The starting design was an antibody Fv that sat across several helices and loops of a BolA-like protein from Protostomia.

Target: MGVVSEESVRKCLNEALKPSHLEITDFSDGCGNKYNILVVSEKFDGLSTLESHRLVQKALGDKFDHIHALSINTYTLEKWKNKSK

Starting design: VH: DVQLQESGPSLVKPSQTLSLTCSVTGDSFSTGYWSWIRKFPGNRLEYMGFVNYSGSANYNPSLKSRISITRDTSKNQYYLDLNSVTTEDTATYYCANYRGSYWGQGTLVTVSA VL: DIVLTQSPATLSVTPGNSVSLSCRASQSVIIDLHWYQQKSHESPRLLIKYIDMLDSGIPSRFSGSGSGTDFTLSINSVETEDFGMYFCQQSYQDPNTFGGGTKLEIK

All structures and binding effects described here were computed, not measured. Numbering is sequential along each chain; H: and L: mark the heavy and light chains, and unprefixed residues belong to the target.

The light chain lay over Ala16, Lys18, Leu47 and Leu55, and made salt bridges to Lys43, Glu51 and Lys58. The heavy chain reached Glu42 and Glu78.

The first mutant was L:Ile31Glu + L:Lys49Arg. The CDR-L1 isoleucine had rested on Ala16, Leu55 and Lys58, while the framework lysine lay against Leu47 and paired with Glu51. Predicted affinity decreased sharply, and no reliable pose emerged. A carboxylate probably suited that largely nonpolar patch poorly, though either swap could have been responsible.

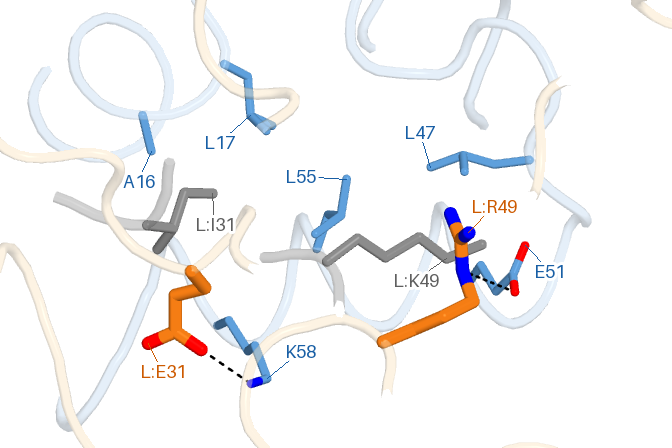
L:Ile31Glu + L:Lys49Arg near Ala16, Leu47, Glu51 and Leu55, with old side chains gray, new ones orange and target residues blue. Dashes in these pictures mark polar contacts in a single prediction; the discussion ignores those that don't recur across predictions.

In H:Gly32Lys + H:Arg99His, the CDR-H1 glycine had made no lasting contact, and the CDR-H3 arginine had hydrogen-bonded to the Glu42 backbone. Predicted affinity increased, making this the incumbent. H:Lys32 formed a salt bridge with Glu78 and a main-chain hydrogen bond to Asp45, whose backbone H:His99 also engaged. A positive charge plausibly suited this acidic region, but the swaps were not tested separately.

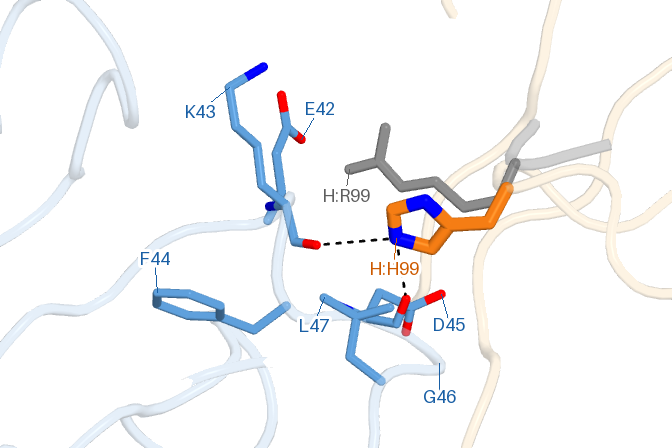
H:Arg99His beside Glu42 and Asp45.

L:Ile30Gln + L:Asp32Phe altered CDR-L1, where the isoleucine had touched Glu15 and Ala16 and the aspartate had paired with Lys43. The result was a large decrease in predicted affinity, with no dependable pose. Giving up nonpolar packing and a salt bridge together may have been too much.

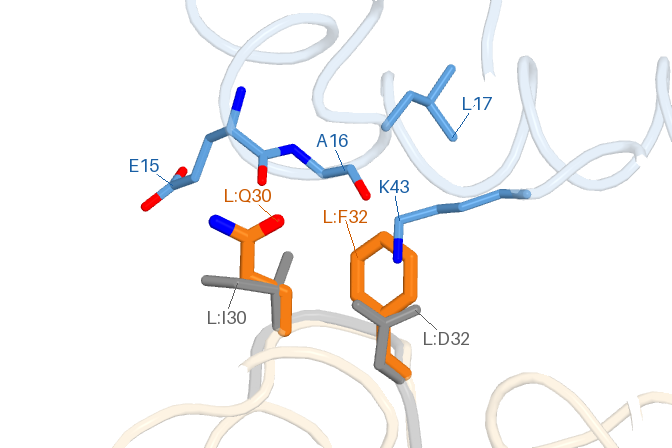
L:Ile30Gln + L:Asp32Phe laid onto the incumbent's pose, near Glu15, Ala16 and Lys43.

Two tyrosines were replaced in L:Tyr50Gln + L:Tyr92Arg. The former, in CDR-L2, had leaned on Leu55 and Lys58; the latter, in CDR-L3, had held Lys18 by packing and a main-chain hydrogen bond. Predicted affinity decreased steeply, and the complex could not be placed with confidence. Both rings had probably supported nonpolar stretches of side chain, and arginine may also have repelled Lys18.

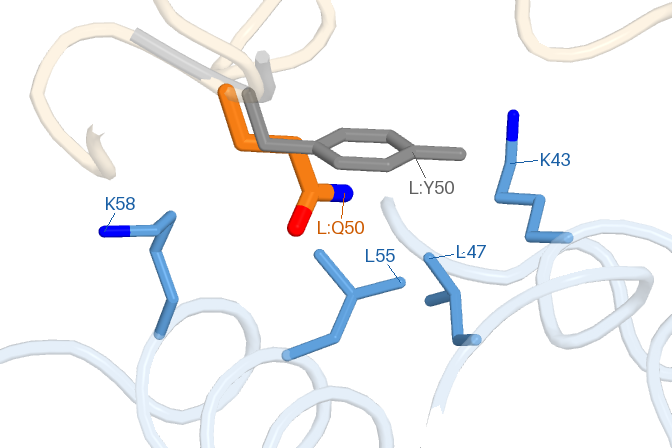
L:Tyr50Gln laid onto the incumbent's pose, near Leu55 and Lys58.

Next came L:Ile30Val + L:Asp52Asn, changing the contact with Glu15 and Ala16 and the CDR-L2 partner of Lys58. Predicted affinity decreased greatly, leaving no trustworthy pose. Asparagine keeps aspartate's shape without its charge, so the lost salt bridge was a plausible cause, as was valine's shorter reach.

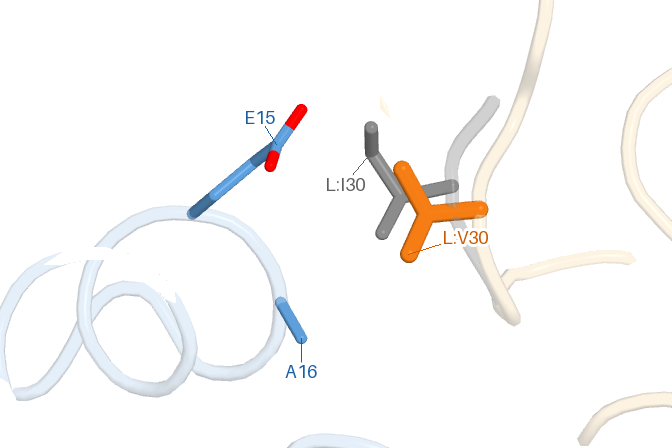
L:Ile30Val beside Glu15 and Ala16.

L:Lys49Arg was then tried alone, replacing the lysine that met Leu47 and Glu51. Predicted affinity decreased. The arginine hydrogen-bonded to the Asp45 backbone instead of keeping either contact. Heavy-chain contacts rearranged, and light-chain packing on Ala16 and Lys58 loosened. Positive charge alone was apparently insufficient; the site seemed to suit lysine's geometry.

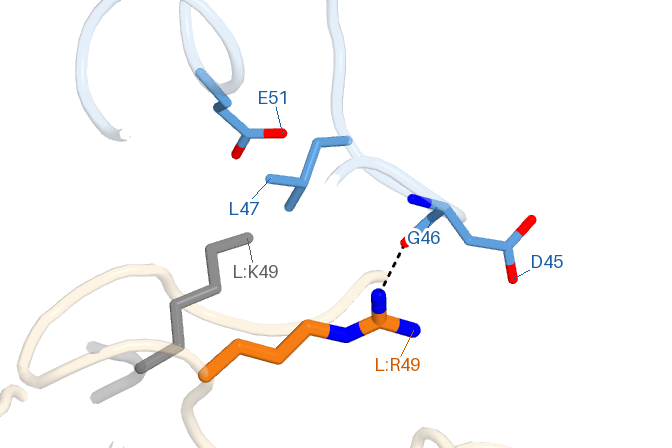
L:Lys49Arg among Asp45, Leu47 and Glu51.

L:Tyr92Leu exchanged the ring lying against Lys18 for an aliphatic group. This brought a decrease in predicted affinity. Leucine only grazed Glu15 and Lys18, and the main-chain hydrogen bond disappeared. A flat ring probably made a better shelf for the lysine.

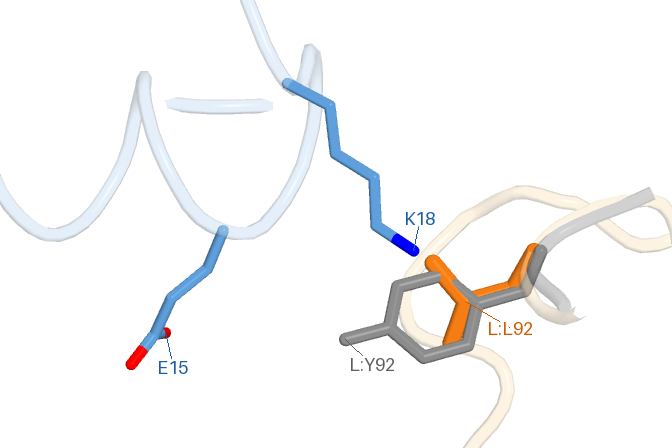
L:Tyr92Leu near Glu15 and Lys18.

H:Tyr33Met + L:Asp32Gly involved both chains. The CDR-H1 tyrosine had hydrogen-bonded to Glu42 and packed against it and Asp45, while the aspartate had bridged to Lys43. Predicted affinity decreased. Methionine kept only the packing on Glu42, and glycine made no stable contact. Leaving Lys43 without its salt bridge may have mattered, though the pair did not isolate that effect.

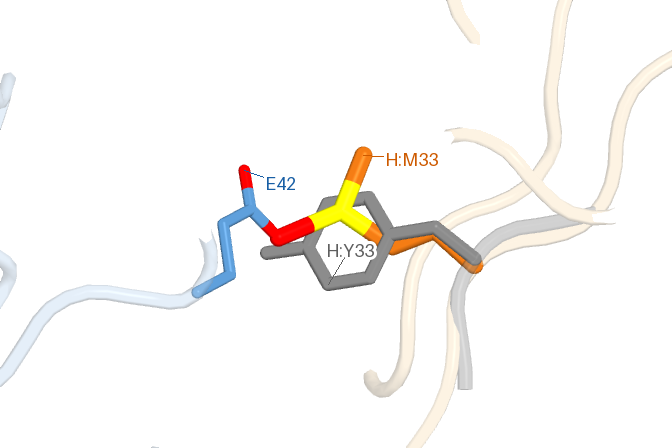
H:Tyr33Met beside Glu42, with the old binder laid onto the new pose.

With L:Met53Thr, the residue changed was a CDR-L2 methionine spanning Glu51, Arg54 and Lys58. Predicted affinity decreased drastically, and no convincing pose was found. A short, branched threonine presumably could not reach along the helix as the flexible methionine had.

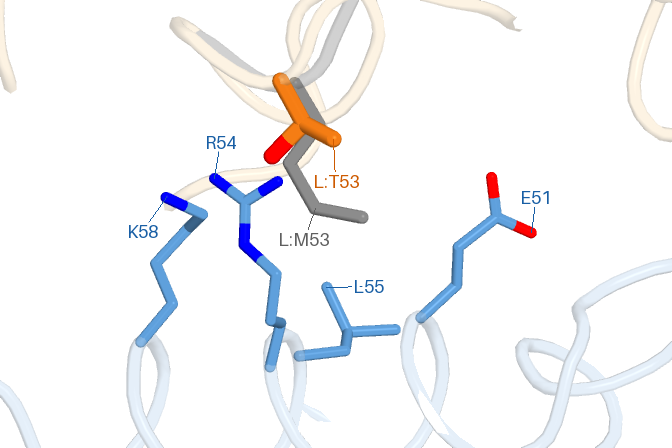
L:Met53Thr laid onto the incumbent's pose, near Glu51, Arg54 and Lys58.

H:Ser30Arg + H:Tyr33Trp + L:Ser91Phe put larger residues at three sites. H:Ser30 had made a backbone-to-backbone hydrogen bond with Gly46, H:Tyr33 had engaged Glu42 and Asp45, and L:Ser91 had just brushed Lys43. Predicted affinity increased, and all three swaps passed into the incumbent. The new residues did little directly: arginine found no steady partner, tryptophan rested on Glu42, and phenylalanine skimmed Lys18 and Lys43. However, L:Tyr50 now packed on Lys43 and hydrogen-bonded to its backbone, while a few contacts with Asp45 and Lys58 lapsed. The gain may have come from this reseating, and no single swap could be credited.

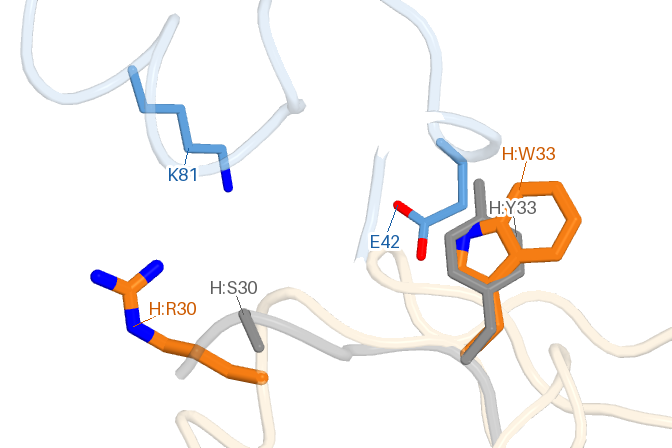
H:Ser30Arg + H:Tyr33Trp near Glu42 and Lys81, with the old binder laid onto the new pose.

L:Tyr50Met replaced that tyrosine, which was then contacting Lys43 and Leu55. There was a severe decrease in predicted affinity, without a credible pose. Methionine is nonpolar but lacks the ring and hydroxyl, so the site likely needed tyrosine's combination of broad packing and hydrogen bonding.

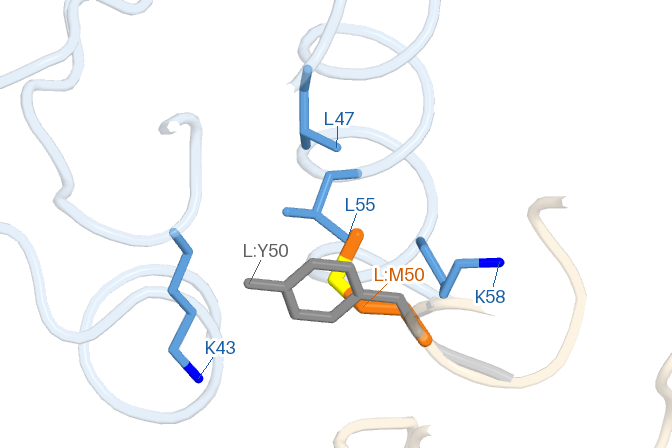
L:Tyr50Met laid onto the incumbent's pose, near Lys43 and Leu55.

L:Ile31Arg returned to the isoleucine seated on Ala16, Leu55 and Lys58. Predicted affinity decreased by a wide margin. The Fv adopted a different pose, with the arginine lying on Leu47 and hydrogen-bonding to the backbones of Lys43 and Asp45. Taken with the glutamate mutant, this suggested that the original patch disfavored a charge of either sign.

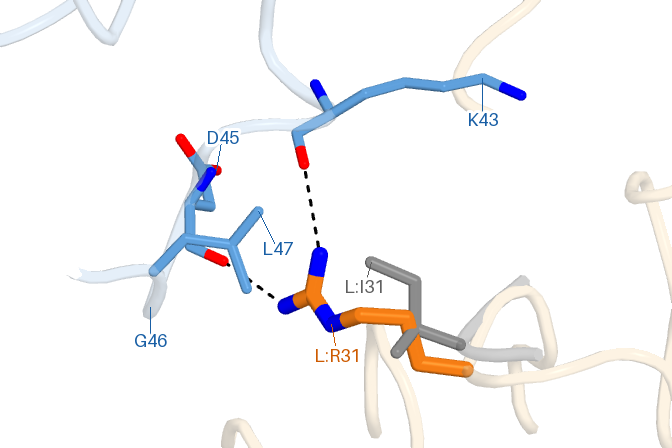
L:Ile31Arg near Lys43, Asp45 and Leu47, with the old binder laid onto the new pose.

H:Trp33Tyr + H:His99Arg restored two starting residues, where tryptophan had packed on Glu42 and histidine had bonded to its backbone. Predicted affinity decreased. Tyrosine and arginine made the same kinds of contact with Glu42, so the contacts did not explain the difference.

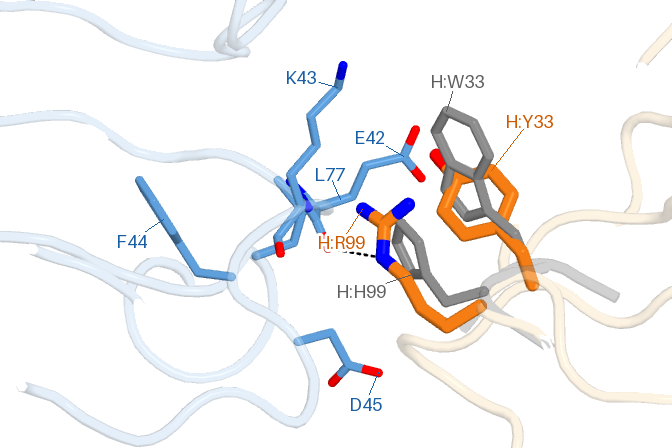
H:Trp33Tyr + H:His99Arg around Glu42 and Asp45.

H:Trp33Gln put a smaller, polar side chain in place of the ring on Glu42. An increase in predicted affinity followed, and this mutant became the incumbent. Glutamine scarcely touched Glu42, but H:His99 gained a hydrogen bond to that residue's side chain. Removing the bulky ring may have given the histidine better access to the carboxylate.

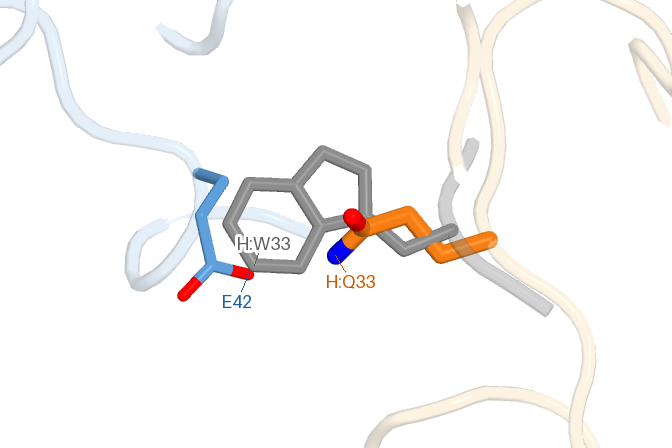
H:Trp33Gln beside Glu42.

In H:Arg30Gln + L:Ile30Arg + L:Asp32Glu, the old residues had respectively grazed Lys81, packed on Glu15 and Ala16, and paired with Lys43. Predicted affinity decreased heavily, and the pose became uncertain. Arginine may have fitted poorly against Ala16, or the longer glutamate may have misplaced its charge; the triple could not distinguish these from an effect of the heavy-chain swap.

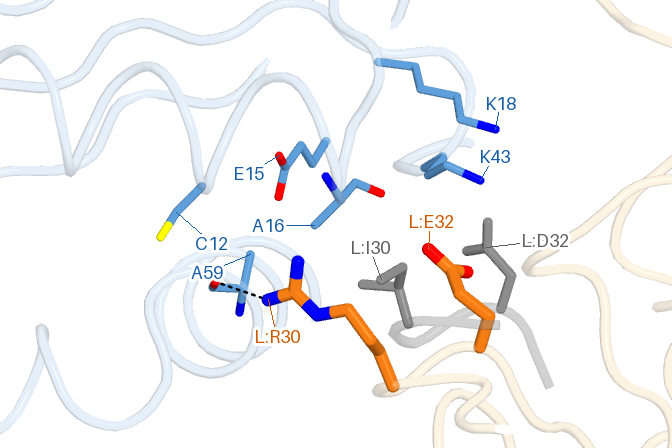
H:Arg30Gln + L:Ile30Arg + L:Asp32Glu, showing the light-chain swaps near Glu15, Ala16 and Lys43.

H:Thr31Val changed a CDR-H1 threonine that packed on Glu78 and hydrogen-bonded to it. Predicted affinity decreased. Valine held no steady contact, H:Lys32 let go of Asp45, and H:His99 lost its bond to the Glu42 side chain. Since valine is nearly threonine's shape, the hydroxyl had probably helped anchor the loop.

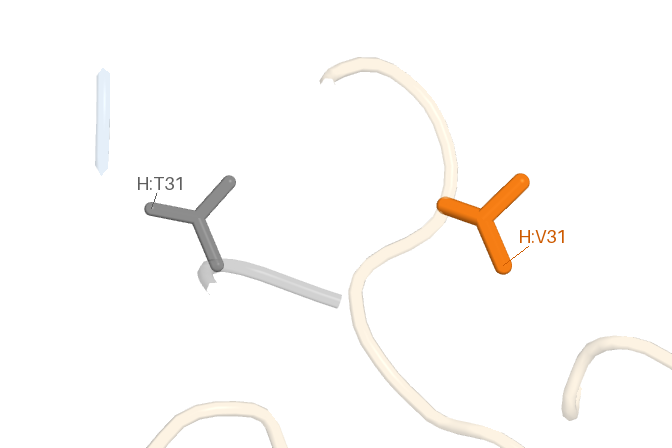
H:Thr31Val with the old binder laid onto the new pose, where no target residue was close enough to draw.

The best design was therefore the H:Trp33Gln mutant, which differed from the start by H:Ser30Arg + H:Gly32Lys + H:Tyr33Gln + H:Arg99His + L:Ser91Phe. Its predicted affinity was far higher than the starting design's, and its interface was modelled with confidence.

Final design: VH: DVQLQESGPSLVKPSQTLSLTCSVTGDSFRTKQWSWIRKFPGNRLEYMGFVNYSGSANYNPSLKSRISITRDTSKNQYYLDLNSVTTEDTATYYCANYHGSYWGQGTLVTVSA VL: DIVLTQSPATLSVTPGNSVSLSCRASQSVIIDLHWYQQKSHESPRLLIKYIDMLDSGIPSRFSGSGSGTDFTLSINSVETEDFGMYFCQQFYQDPNTFGGGTKLEIK

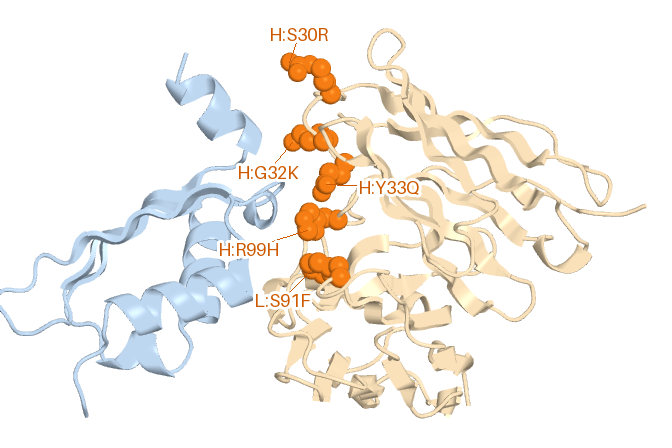
The whole final complex, with the target pale blue, the binder pale orange and side chains that differ from the start as orange spheres.

Overall, the predictions favored a light chain that kept its close fit: nonpolar L:Ile31 on Ala16 and Leu55, aromatic L:Tyr50 at Lys43 and Leu55, aromatic L:Tyr92 against Lys18, long L:Met53 by Leu47 and Glu51, and L:Lys49 paired with Glu51. They also supported keeping L:Ile30 on Ala16 and the acidic L:Asp32 and L:Asp52 opposite Lys43 and Lys58, although these were only changed in combinations.

Facing the acidic Glu42, Asp45 and Glu78, the predictions favored hydrogen-bond donors and positive charge from the heavy chain: a hydroxyl at H:31, lysine at H:32 together with histidine at H:99, and glutamine rather than tryptophan at H:33. They disfavored charge at L:31, loss of either contacting light-chain tyrosine, a short residue at L:53, and even conservative-looking swaps that disturbed a polar contact, such as L:Lys49Arg and H:Thr31Val.